How a nanobody meets a proline-centered patch on an FG-GAP repeat protein

What can a binder do with a proline in the middle of its binding site? Proline's side chain carries no charge and no polar group, so it mainly offers nonpolar surface to pack against. Here that proline lies on a strand, with aromatic residues, aspartates and an arginine nearby. The target is an FG-GAP repeat-containing protein from Parafilimonas, possibly only one domain of it, and the binder is a nanobody.

Target sequence: MMLLPNIFHKYRCMKPSLFFTCLFLFIFSTVQSAAQSKKFDTTVKMGEQGFRVECNNKNADKNEVTVSPINLQVSGRKPSFSVYGKVLNAFTDDMNDDGRPDLAICVYSGDNDAIGSVVAISYNADKGFDPIFFPDIYLDAKIREGYKGYDVFSPLTGTLMRKFPVYMPGDAADKPTGGTRVVQYKAMMENGRQSFKVLRSYDTK
Starting nanobody sequence: QVQLQESGGGLVQPGGSLRLSCAASGSVSSILYLGWYRQPPGKQREWVATISIGGRITYADSVKGRFAISRDNAKNTVYLQMNDLKPEDTAVYYCNAYDTSRESWGQGTQVTVSS

The predicted pose of the binder on its target:
Amino acid sequence: MMLLPNIFHKYRCMKPSLFFTCLFLFIFSTVQSAAQSKKFDTTVKMGEQGFRVECNNKNADKNEVTVSPINLQVSGRKPSFSVYGKVLNAFTDDMNDDGRPDLAICVYSGDNDAIGSVVAISYNADKGFDPIFFPDIYLDAKIREGYKGYDVFSPLTGTLMRKFPVYMPGDAADKPTGGTRVVQYKAMMENGRQSFKVLRSYDTK
Amino acid sequence: QVQLQESGGGLVQPGGSLRLSCAASGSVSSILYLGWYRQPPGKQREWVATISIGGRITYADSVKGRFAISRDNAKNTVYLQMNDLKPEDTAVYYCNAYDTSRESWGQGTQVTVSS
Repeated sequence: MMLLPNIFHKYRCMKPSLFFTCLFLFIFSTVQSAAQSKKFDTTVKMGEQGFRVECNNKNADKNEVTVSPINLQVSGRKPSFSVYGKVLNAFTDDMNDDGRPDLAICVYSGDNDAIGSVVAISYNADKGFDPIFFPDIYLDAKIREGYKGYDVFSPLTGTLMRKFPVYMPGDAADKPTGGTRVVQYKAMMENGRQSFKVLRSYDTK
Repeated sequence: QVQLQESGGGLVQPGGSLRLSCAASGSVSSILYLGWYRQPPGKQREWVATISIGGRITYADSVKGRFAISRDNAKNTVYLQMNDLKPEDTAVYYCNAYDTSRESWGQGTQVTVSS
């Protein structure tokens, strides 16, 4: 939720410059507070179905995540795996167009927990949970230009949105002046696995 | 970080069989996918088979019915059973892992199908 009057808010429906700056400060403050000691234990749903995501966030570099299905018919064990960073958000959407909820876990690492990434898992009734590969931004020279983290991830109608401030040469760490880059990803099957692919990317001011 | 080591390659006659193994070590608790790729002589590396943490198995069309991927979680090892081998299966075979942040590759093992 993006808020004009609030100090604490969710990361949707934001105006580019003002809300980005306010979101930056709130996210930065929230991330620092959560990164130091705060356990993550959150349930996210699409209708009555969803996931409980648990991470104690005790370690600076590597933490264990457990994902528990909610009203999903799943055979086998609930997934538990390690992530490289801290879990600071999660959401669900139908990201691969199969009519079932999929989970995105937002993982933050590096200085000030600023470098964001996603660990995504689709639900498959026959096989349980099946990962969706999220590409490393540093492998895309065009998209990474001016990137220094502070990513905000959100769903948009079956796609995954990534927004971050763009730093121009000479910008101070707390004053990016290149506007906001928006990257939209779509899940696609490739080489026997699901992968997010860049659908479009653009800058706003 | 995950390290991968392949073994089991060699020379085999057409119609023969080989079993490849890939041992994973290091940060194996973060692995979400394990798989096999191959690079035929003078060609781009191509996908062969994948097994996910959830147990979903998929194959490239060219190997369906002849190859079988499997996983031994106790040994952190993935296998590729290759049957009814053909000269076009000649390649360096690579083990691949995707963990929650990066891809890892083995150094490869040569498979040669020739009389």

How does the starting design use the site? Its Leu32, Tyr33 and Ile53 all pack on the target's Pro131. Around them, binder Arg56 pairs with target Asp130, and binder Glu103 with target Arg193. Residues are numbered sequentially along each chain. Structures and rankings alike are computed, not measured, so real binding could turn out differently. Each mutant below starts from the best design so far and replaces it only if it ranks better.

What happens when CDR1 carries L32F and Y33V, and CDR3 carries D99N? Leu32 packs on target Phe81 and Pro131, Tyr33 hydrogen-bonds to the backbone of Pro131 and packs on it and Arg193, and Asp99 only grazes Tyr84. The mutant ranks far worse, so the starting design stays. Phe32 adds contact with Val119, but Val33 keeps only Pro131, and Asn99 still makes only marginal contact. A likely factor is that valine has neither the ring nor the hydroxyl of tyrosine.

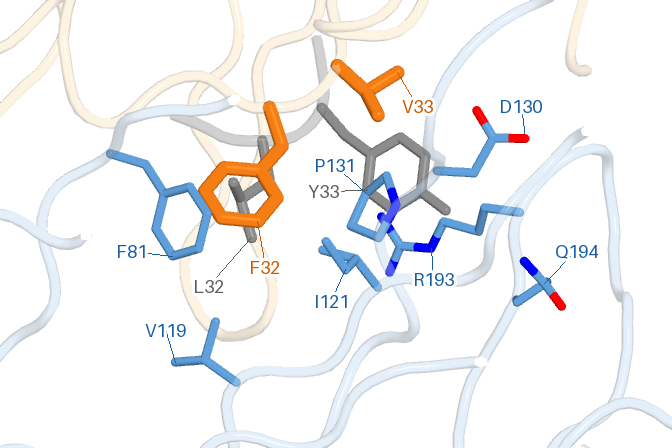
L32F and Y33V, with old side chains in gray, new ones in orange and target residues including Phe81, Val119, Pro131 and Arg193 in blue. Here and below, any dashes link polar atoms that lie close in one sampled model; some don't hold up in repeat predictions, and the text doesn't count them.

What if position 33 becomes acidic instead, with Y33D in CDR1, I53F in CDR2 and S101G in CDR3? Tyr33 has the contacts just described, Ile53 packs on Pro131, and Ser101 packs on Tyr84. This mutant ranks better and becomes the best design so far. Asp33 forms a salt bridge with Arg193 while still touching Pro131. Phe53 reaches Pro79, Phe81, Ile121 and Phe129, whereas Gly101 has no lasting contact. The new charge pair and the larger nonpolar ring both plausibly help, though the mutant cannot separate them.

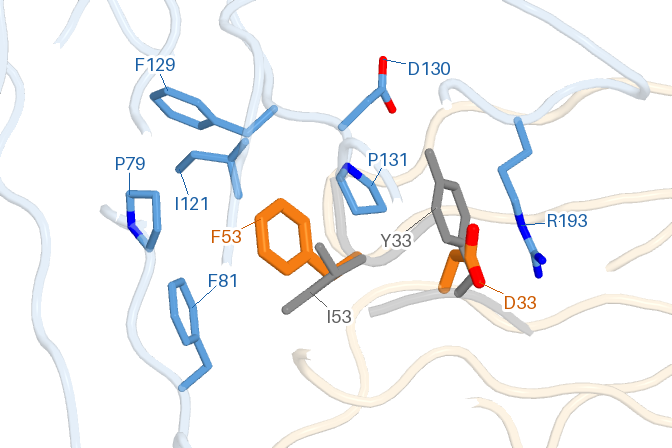
Y33D and I53F beside target residues including Phe81, Phe129, Pro131 and Arg193.

Does tyrosine do better at position 33 now that Phe53 is in place? This mutant combines D33Y with D99Q in CDR3. Asp33 holds its salt bridge with Arg193, and Asp99 now hydrogen-bonds to Tyr84 and packs on it. The predicted effect is strongly negative, and the best design so far is kept. Tyr33 recovers its hydrogen bond to the backbone of Pro131 and packs on Pro131 and Arg193, while Gln99 has little hold on Tyr84. Losing both the charge pair and the Tyr84 contacts may explain the drop.

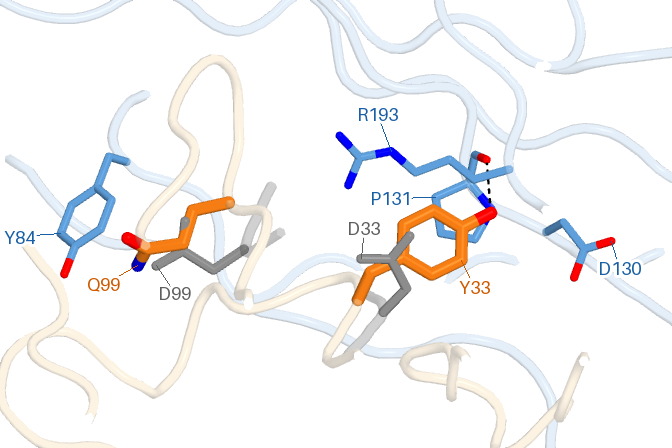
D33Y and D99Q near target residues Tyr84, Asp130, Pro131 and Arg193.

Can position 33 work with no polar group at all? Here D33F joins S52T in CDR2 and R102K in CDR3. Asp33 pairs with Arg193, Ser52 hydrogen-bonds to Asp130, and Arg102 packs on Tyr84. The mutant is predicted to bind more tightly, and it is carried forward. Phe33 spreads over Pro131, Ile132, Phe133 and Arg193. Thr52 keeps the Asp130 hydrogen bond and adds packing on Pro131, and Lys102 still packs on Tyr84. The broader nonpolar contact probably makes up for the missing charge pair.

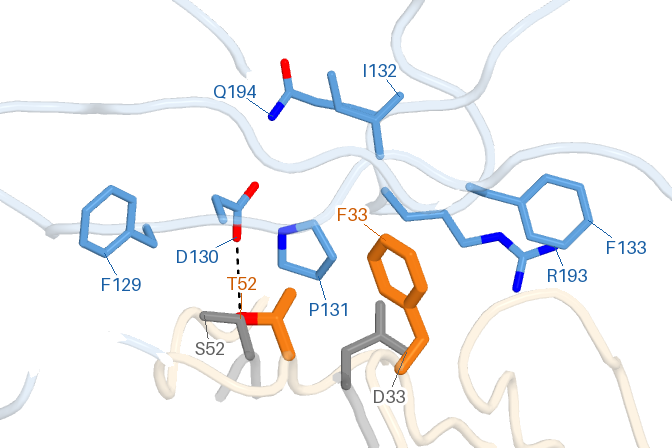
D33F and S52T beside target residues including Asp130, Pro131, Ile132, Phe133 and Arg193.

What do two larger aromatics do in CDR1, through S29F and L32W? Ser29 packs on Ser82 and Tyr84 and makes a backbone hydrogen bond to Tyr84, while Leu32 now packs on Pro131 alone. The predicted effect is positive, and this mutant becomes the best design so far. Trp32 covers Phe81, Val119, Ala120, Ile121 and Pro131, but Phe29 settles on nothing in particular. Tryptophan's large ring system suits such a nonpolar surface, so L32W is the likelier contributor, though it was not tested alone.

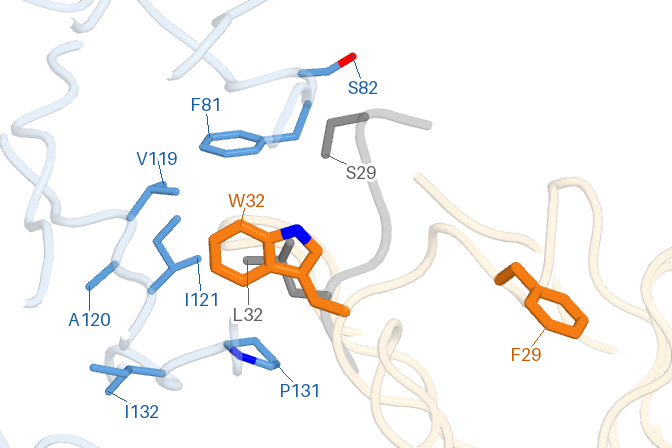
S29F and L32W near target residues including Phe81, Ser82, Val119, Ile121 and Pro131.

Could a slimmer, flexible side chain replace that tryptophan? The mutant has W32M, along with D99N and T100H in CDR3. Trp32 has its five-residue contact, Asp99 again only grazes Tyr84, and Thr100 packs on Phe81, Ser82 and Val119 while hydrogen-bonding to the backbone of Ser82. It ranks far worse and is set aside. Met32 retains only Val119 and Pro131. His100 shifts to Val83, Tyr84, Val107 and Val119, with its hydrogen bond now to the backbone of Tyr84; Asn99 adds little. The reduced nonpolar cover at position 32 is one plausible cause.

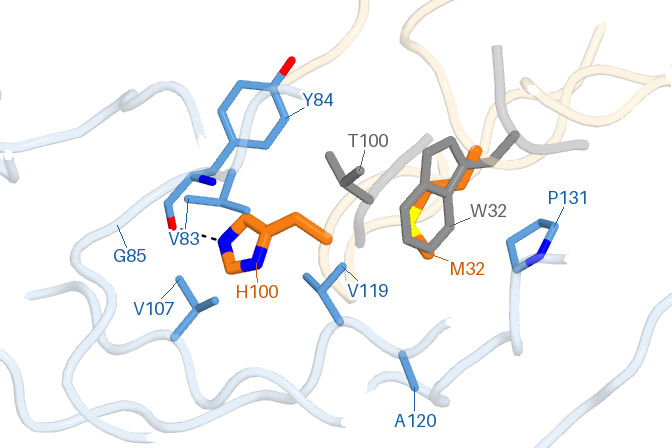
W32M and T100H near target residues including Tyr84, Val107, Val119 and Pro131.

How much do the charged residues matter? R56L in CDR2 is combined with T100I and E103G in CDR3. Arg56 forms salt bridges with Asp126 and Asp130, Thr100 has the contacts given above, and Glu103 pairs with Arg193. This mutant is predicted to bind much more weakly, so the best design so far stands. Leu56 scarcely meets Lys127 and Asp130, Ile100 packs on Phe81 and Val119 without the hydrogen bond, and Gly103 makes no steady contact. Neither leucine nor glycine can replace a charge, which fits the result.

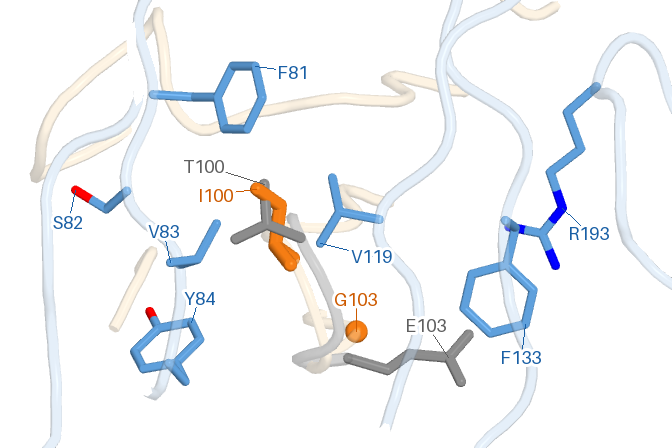
T100I and E103G beside target residues including Phe81, Ser82, Val119 and Arg193.

What if Arg56 gives way to something small but polar? R56S is paired with Y98F in CDR3, where Tyr98 packs on Phe133 and hydrogen-bonds to the backbone of Phe134. The mutant ranks worse, and the previous design is retained. Ser56 keeps a hydrogen bond to Asp130 but no salt bridge, and Phe98 still packs on Phe133 without reaching the Phe134 backbone. Serine lacks the charge and phenylalanine the hydroxyl, so either change may contribute.

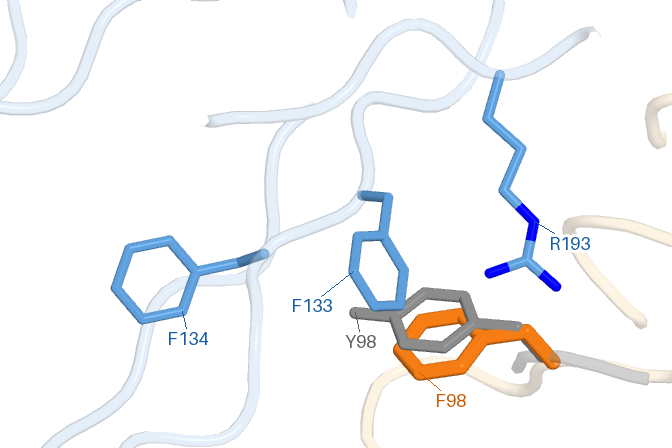
Y98F beside target residues Phe133, Phe134 and Arg193.

Do other aromatics serve at positions 53 and 98? The mutant carries F53Y and Y98W. Phe53 packs on Phe129, Asp130 and Pro131, while Tyr98 has its Phe133 and Phe134 contacts. The predicted effect is strongly negative, and nothing is carried forward. Tyr53 turns to Arg77 and Pro131, and its backbone hydrogen-bonds to Arg77. Trp98 retains Phe133 only, and Glu103 loses its salt bridge with Arg193. Binder Arg71 also ends up near target Arg77, where like charges would be expected to repel.

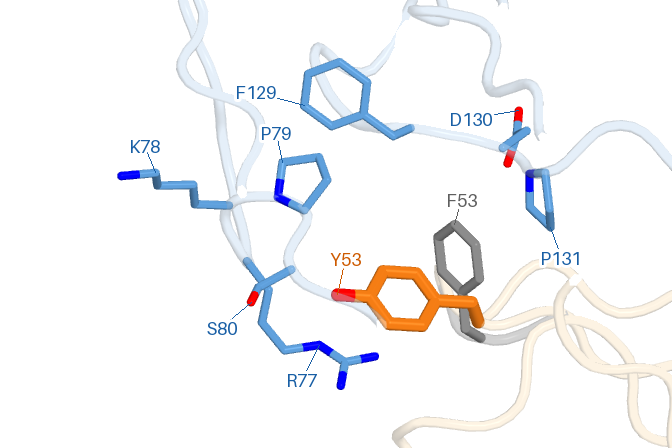
F53Y near target residues including Arg77, Phe129, Asp130 and Pro131.

What follows from T52L in CDR2 with Y98I and T100R in CDR3? Thr52 now packs on Pro131 only; Tyr98 and Thr100 have their usual contacts. The mutant ranks far worse and is dropped. Leu52 touches Asp130 and Pro131, and Ile98 packs on Phe133 without the Phe134 hydrogen bond. Arg100 still hydrogen-bonds to the Ser82 backbone but no longer packs on Phe81 or Val119. The binder also sits differently as a whole. A charged side chain is probably a poor fit beside those nonpolar residues.

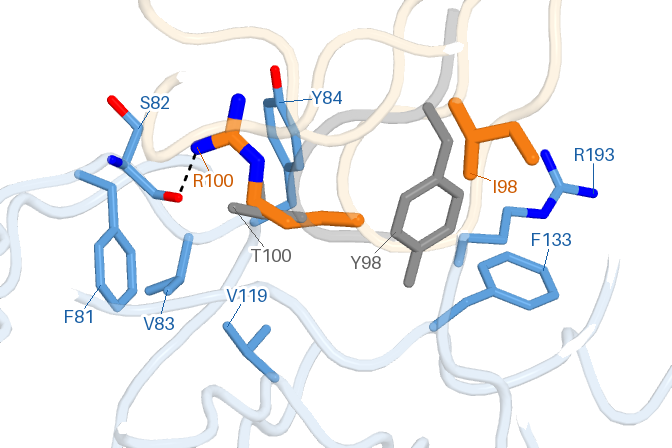
Y98I and T100R beside target residues including Phe81, Ser82, Val119 and Phe133.

Does leucine at 56 fare differently with other company? R56L returns, now with D99Y. Arg56 holds Asp126 and Asp130, and Asp99 barely meets Tyr84. This mutant too is predicted to bind much more weakly, leaving the best design so far in place. Leu56 has only a faint contact with Lys127, and Tyr99 engages Tyr84 no better than Asp99 did. The lost charge pairs are the likelier reason, because little changes at position 99.

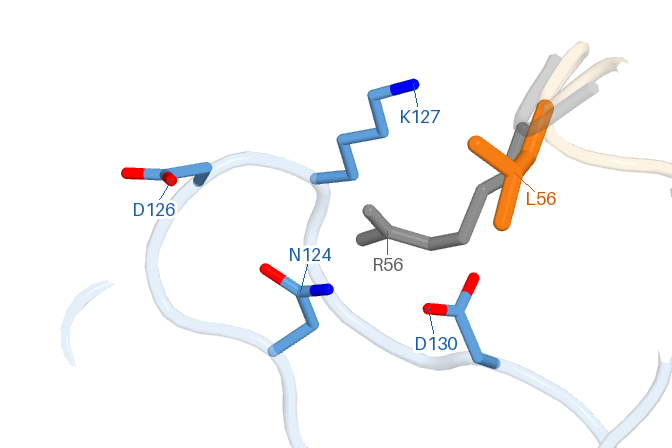
R56L near target residues Asn124, Asp126, Lys127 and Asp130.

Can CDR2 turn more nonpolar in one step, through T50V, T52F and R56F? Thr50 hydrogen-bonds to the backbone of Asn191 and packs on Gly192, Thr52 packs on Pro131, and Arg56 pairs with the two aspartates. The mutant ranks far worse and goes no further. The model gives no trustworthy placement, so there are no new contacts to interpret. Removing the arginine's charge may matter, but the cause remains open.

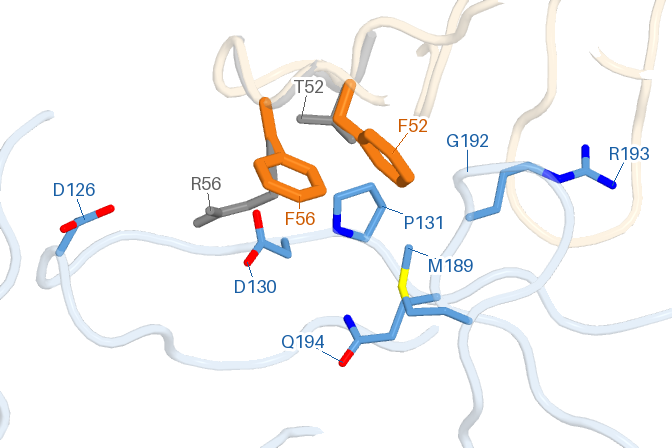
T52F and R56F, laid onto the earlier design's pose, near target residues including Asp126, Asp130, Pro131 and Gly192.

Is a still larger ring useful at position 33? F33W is tested with F53M. Phe33 packs on Pro131, Ile132, Phe133 and Arg193, and Phe53 on Phe129, Asp130 and Pro131. The predicted effect is strongly negative, so both phenylalanines stay. Trp33 keeps every partner except Ile132, but Met53 finds no stable contact. Tyr98 also loses its hydrogen bond to the Phe134 backbone. The absence of an aromatic ring at position 53 may be part of the problem.

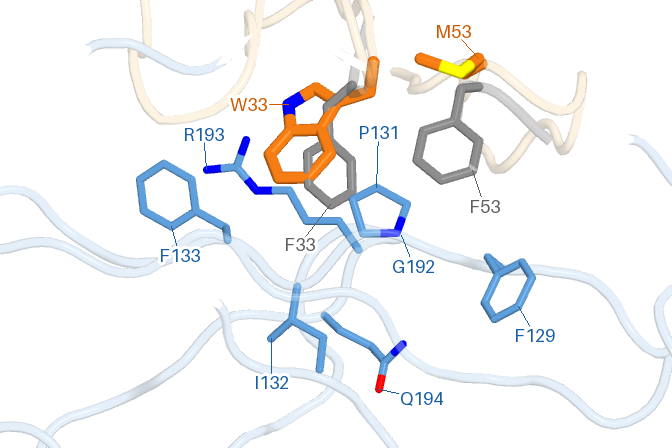
F33W and F53M beside target residues including Phe129, Pro131, Ile132 and Phe133.

Would smaller side chains do the same work? This mutant combines T52S and F53I in CDR2 with K102S in CDR3. Thr52 packs on Pro131, Phe53 has its three partners, and Lys102 packs on Tyr84. It ranks worse, and the best design so far remains. Ser52 makes no steady contact, Ile53 keeps Pro131 alone, and Ser102 still packs on Tyr84. Arg56 also loses its salt bridge with Asp126. Less nonpolar surface in CDR2 is a reasonable explanation.

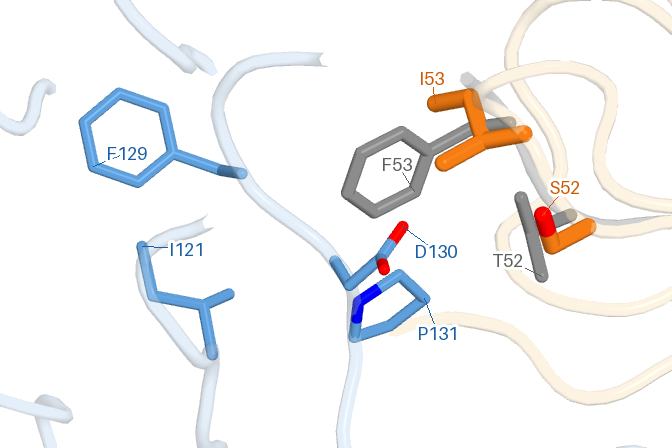
T52S and F53I near target residues Ile121, Phe129, Asp130 and Pro131.

Is positive charge enough at position 56? R56K keeps the charge, while E103Q removes one in CDR3. Arg56 bridges Asp126 and Asp130, and Glu103 pairs with Arg193. The mutant is predicted to bind much more weakly and is not adopted. Lys56 pairs with Asp130 alone, and Gln103 merely skims Phe133 and Arg193. Glutamine is neutral, so it cannot form the salt bridge with Arg193; that loss may weigh alongside the one at Asp126.

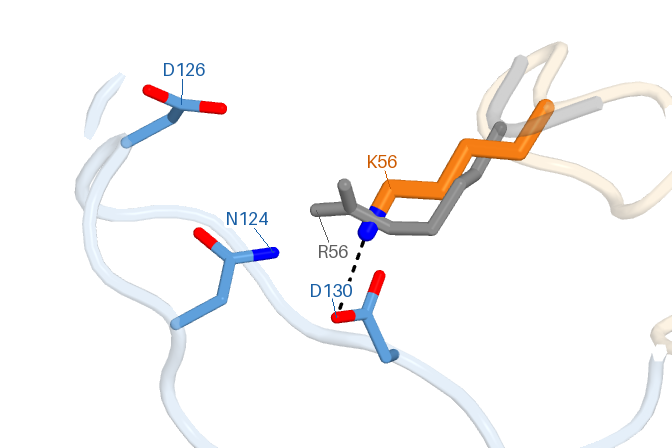
R56K near target residues Asn124, Asp126 and Asp130.

Can a longer side chain at position 52 gain ground? T52M is joined by K102S. Thr52 packs on Pro131, and Lys102 on Tyr84. The mutant ranks far worse, so threonine and lysine stay. Met52 actually gains contact, touching Asp130 as well as Pro131, while Ser102 now makes no steady contact. Thr50 loses both its hydrogen bond to the Asn191 backbone and its packing on Gly192. Those losses may outweigh what methionine adds.

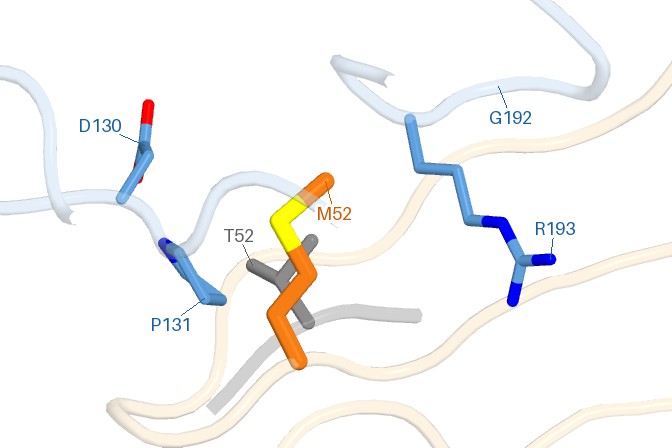
T52M near target residues Asp130, Pro131, Gly192 and Arg193.

Finally, what if W32L, F33I and T52G trim three neighbors at once? Trp32 covers five residues, Phe33 four, and Thr52 packs on Pro131. The predicted effect is strongly negative, and the best design so far is unchanged. Leu32 keeps Phe81 and Pro131, Ile33 keeps Pro131 and Arg193, and Gly52 has no steady contact. The binder shifts, and Phe53 loses all three of its partners. Losing two aromatic rings fits the weaker prediction.

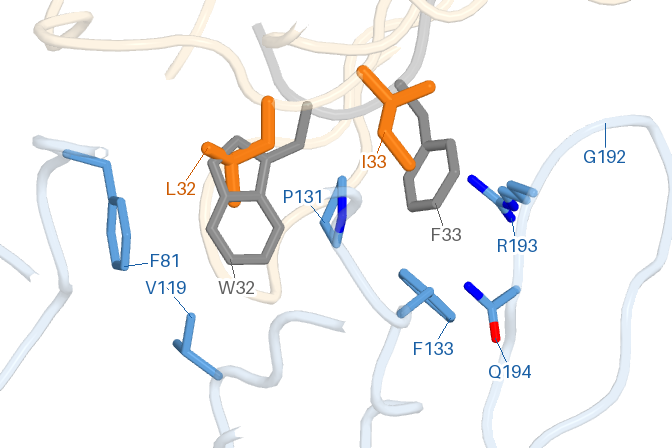
W32L and F33I beside target residues including Phe81, Val119, Pro131, Phe133 and Arg193.

Which design comes out on top? It is the S29F and L32W mutant, which also carries Y33F, S52T, I53F, S101G and R102K relative to the start. It ranks far better than the starting design.

Final nanobody sequence: QVQLQESGGGLVQPGGSLRLSCAASGSVFSIWFLGWYRQPPGKQREWVATITFGGRITYADSVKGRFAISRDNAKNTVYLQMNDLKPEDTAVYYCNAYDTGKESWGQGTQVTVSS

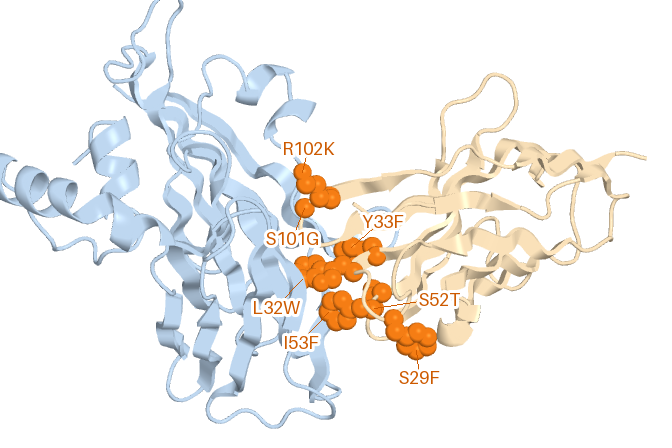
The whole final complex, with the target in pale blue, the binder in pale orange and the side chains that differ from the start as orange spheres.

So what does this target want from a binder? The predictions favor broad aromatic cover around Pro131: tryptophan at 32, and phenylalanine at 33 and 53. At 52 they favor threonine over both the larger and the smaller residues tried. Arginine at 56 suits Asp126 and Asp130, and glutamate at 103 suits Arg193; replacements that weaken or remove these charge pairs are best avoided. Tyrosine at 98 combines packing on Phe133 with a hydrogen bond to the Phe134 backbone, and threonine at 100 joins modest size to a hydrogen bond with the Ser82 backbone. Thr50 and the framework's Trp47 both hydrogen-bond to the backbone of Asn191, and are worth keeping. Every mutant combined several mutations, so these are preferences, not isolated effects. The value of Phe29, which makes no steady contact, and the best choice at 99 remain unsettled.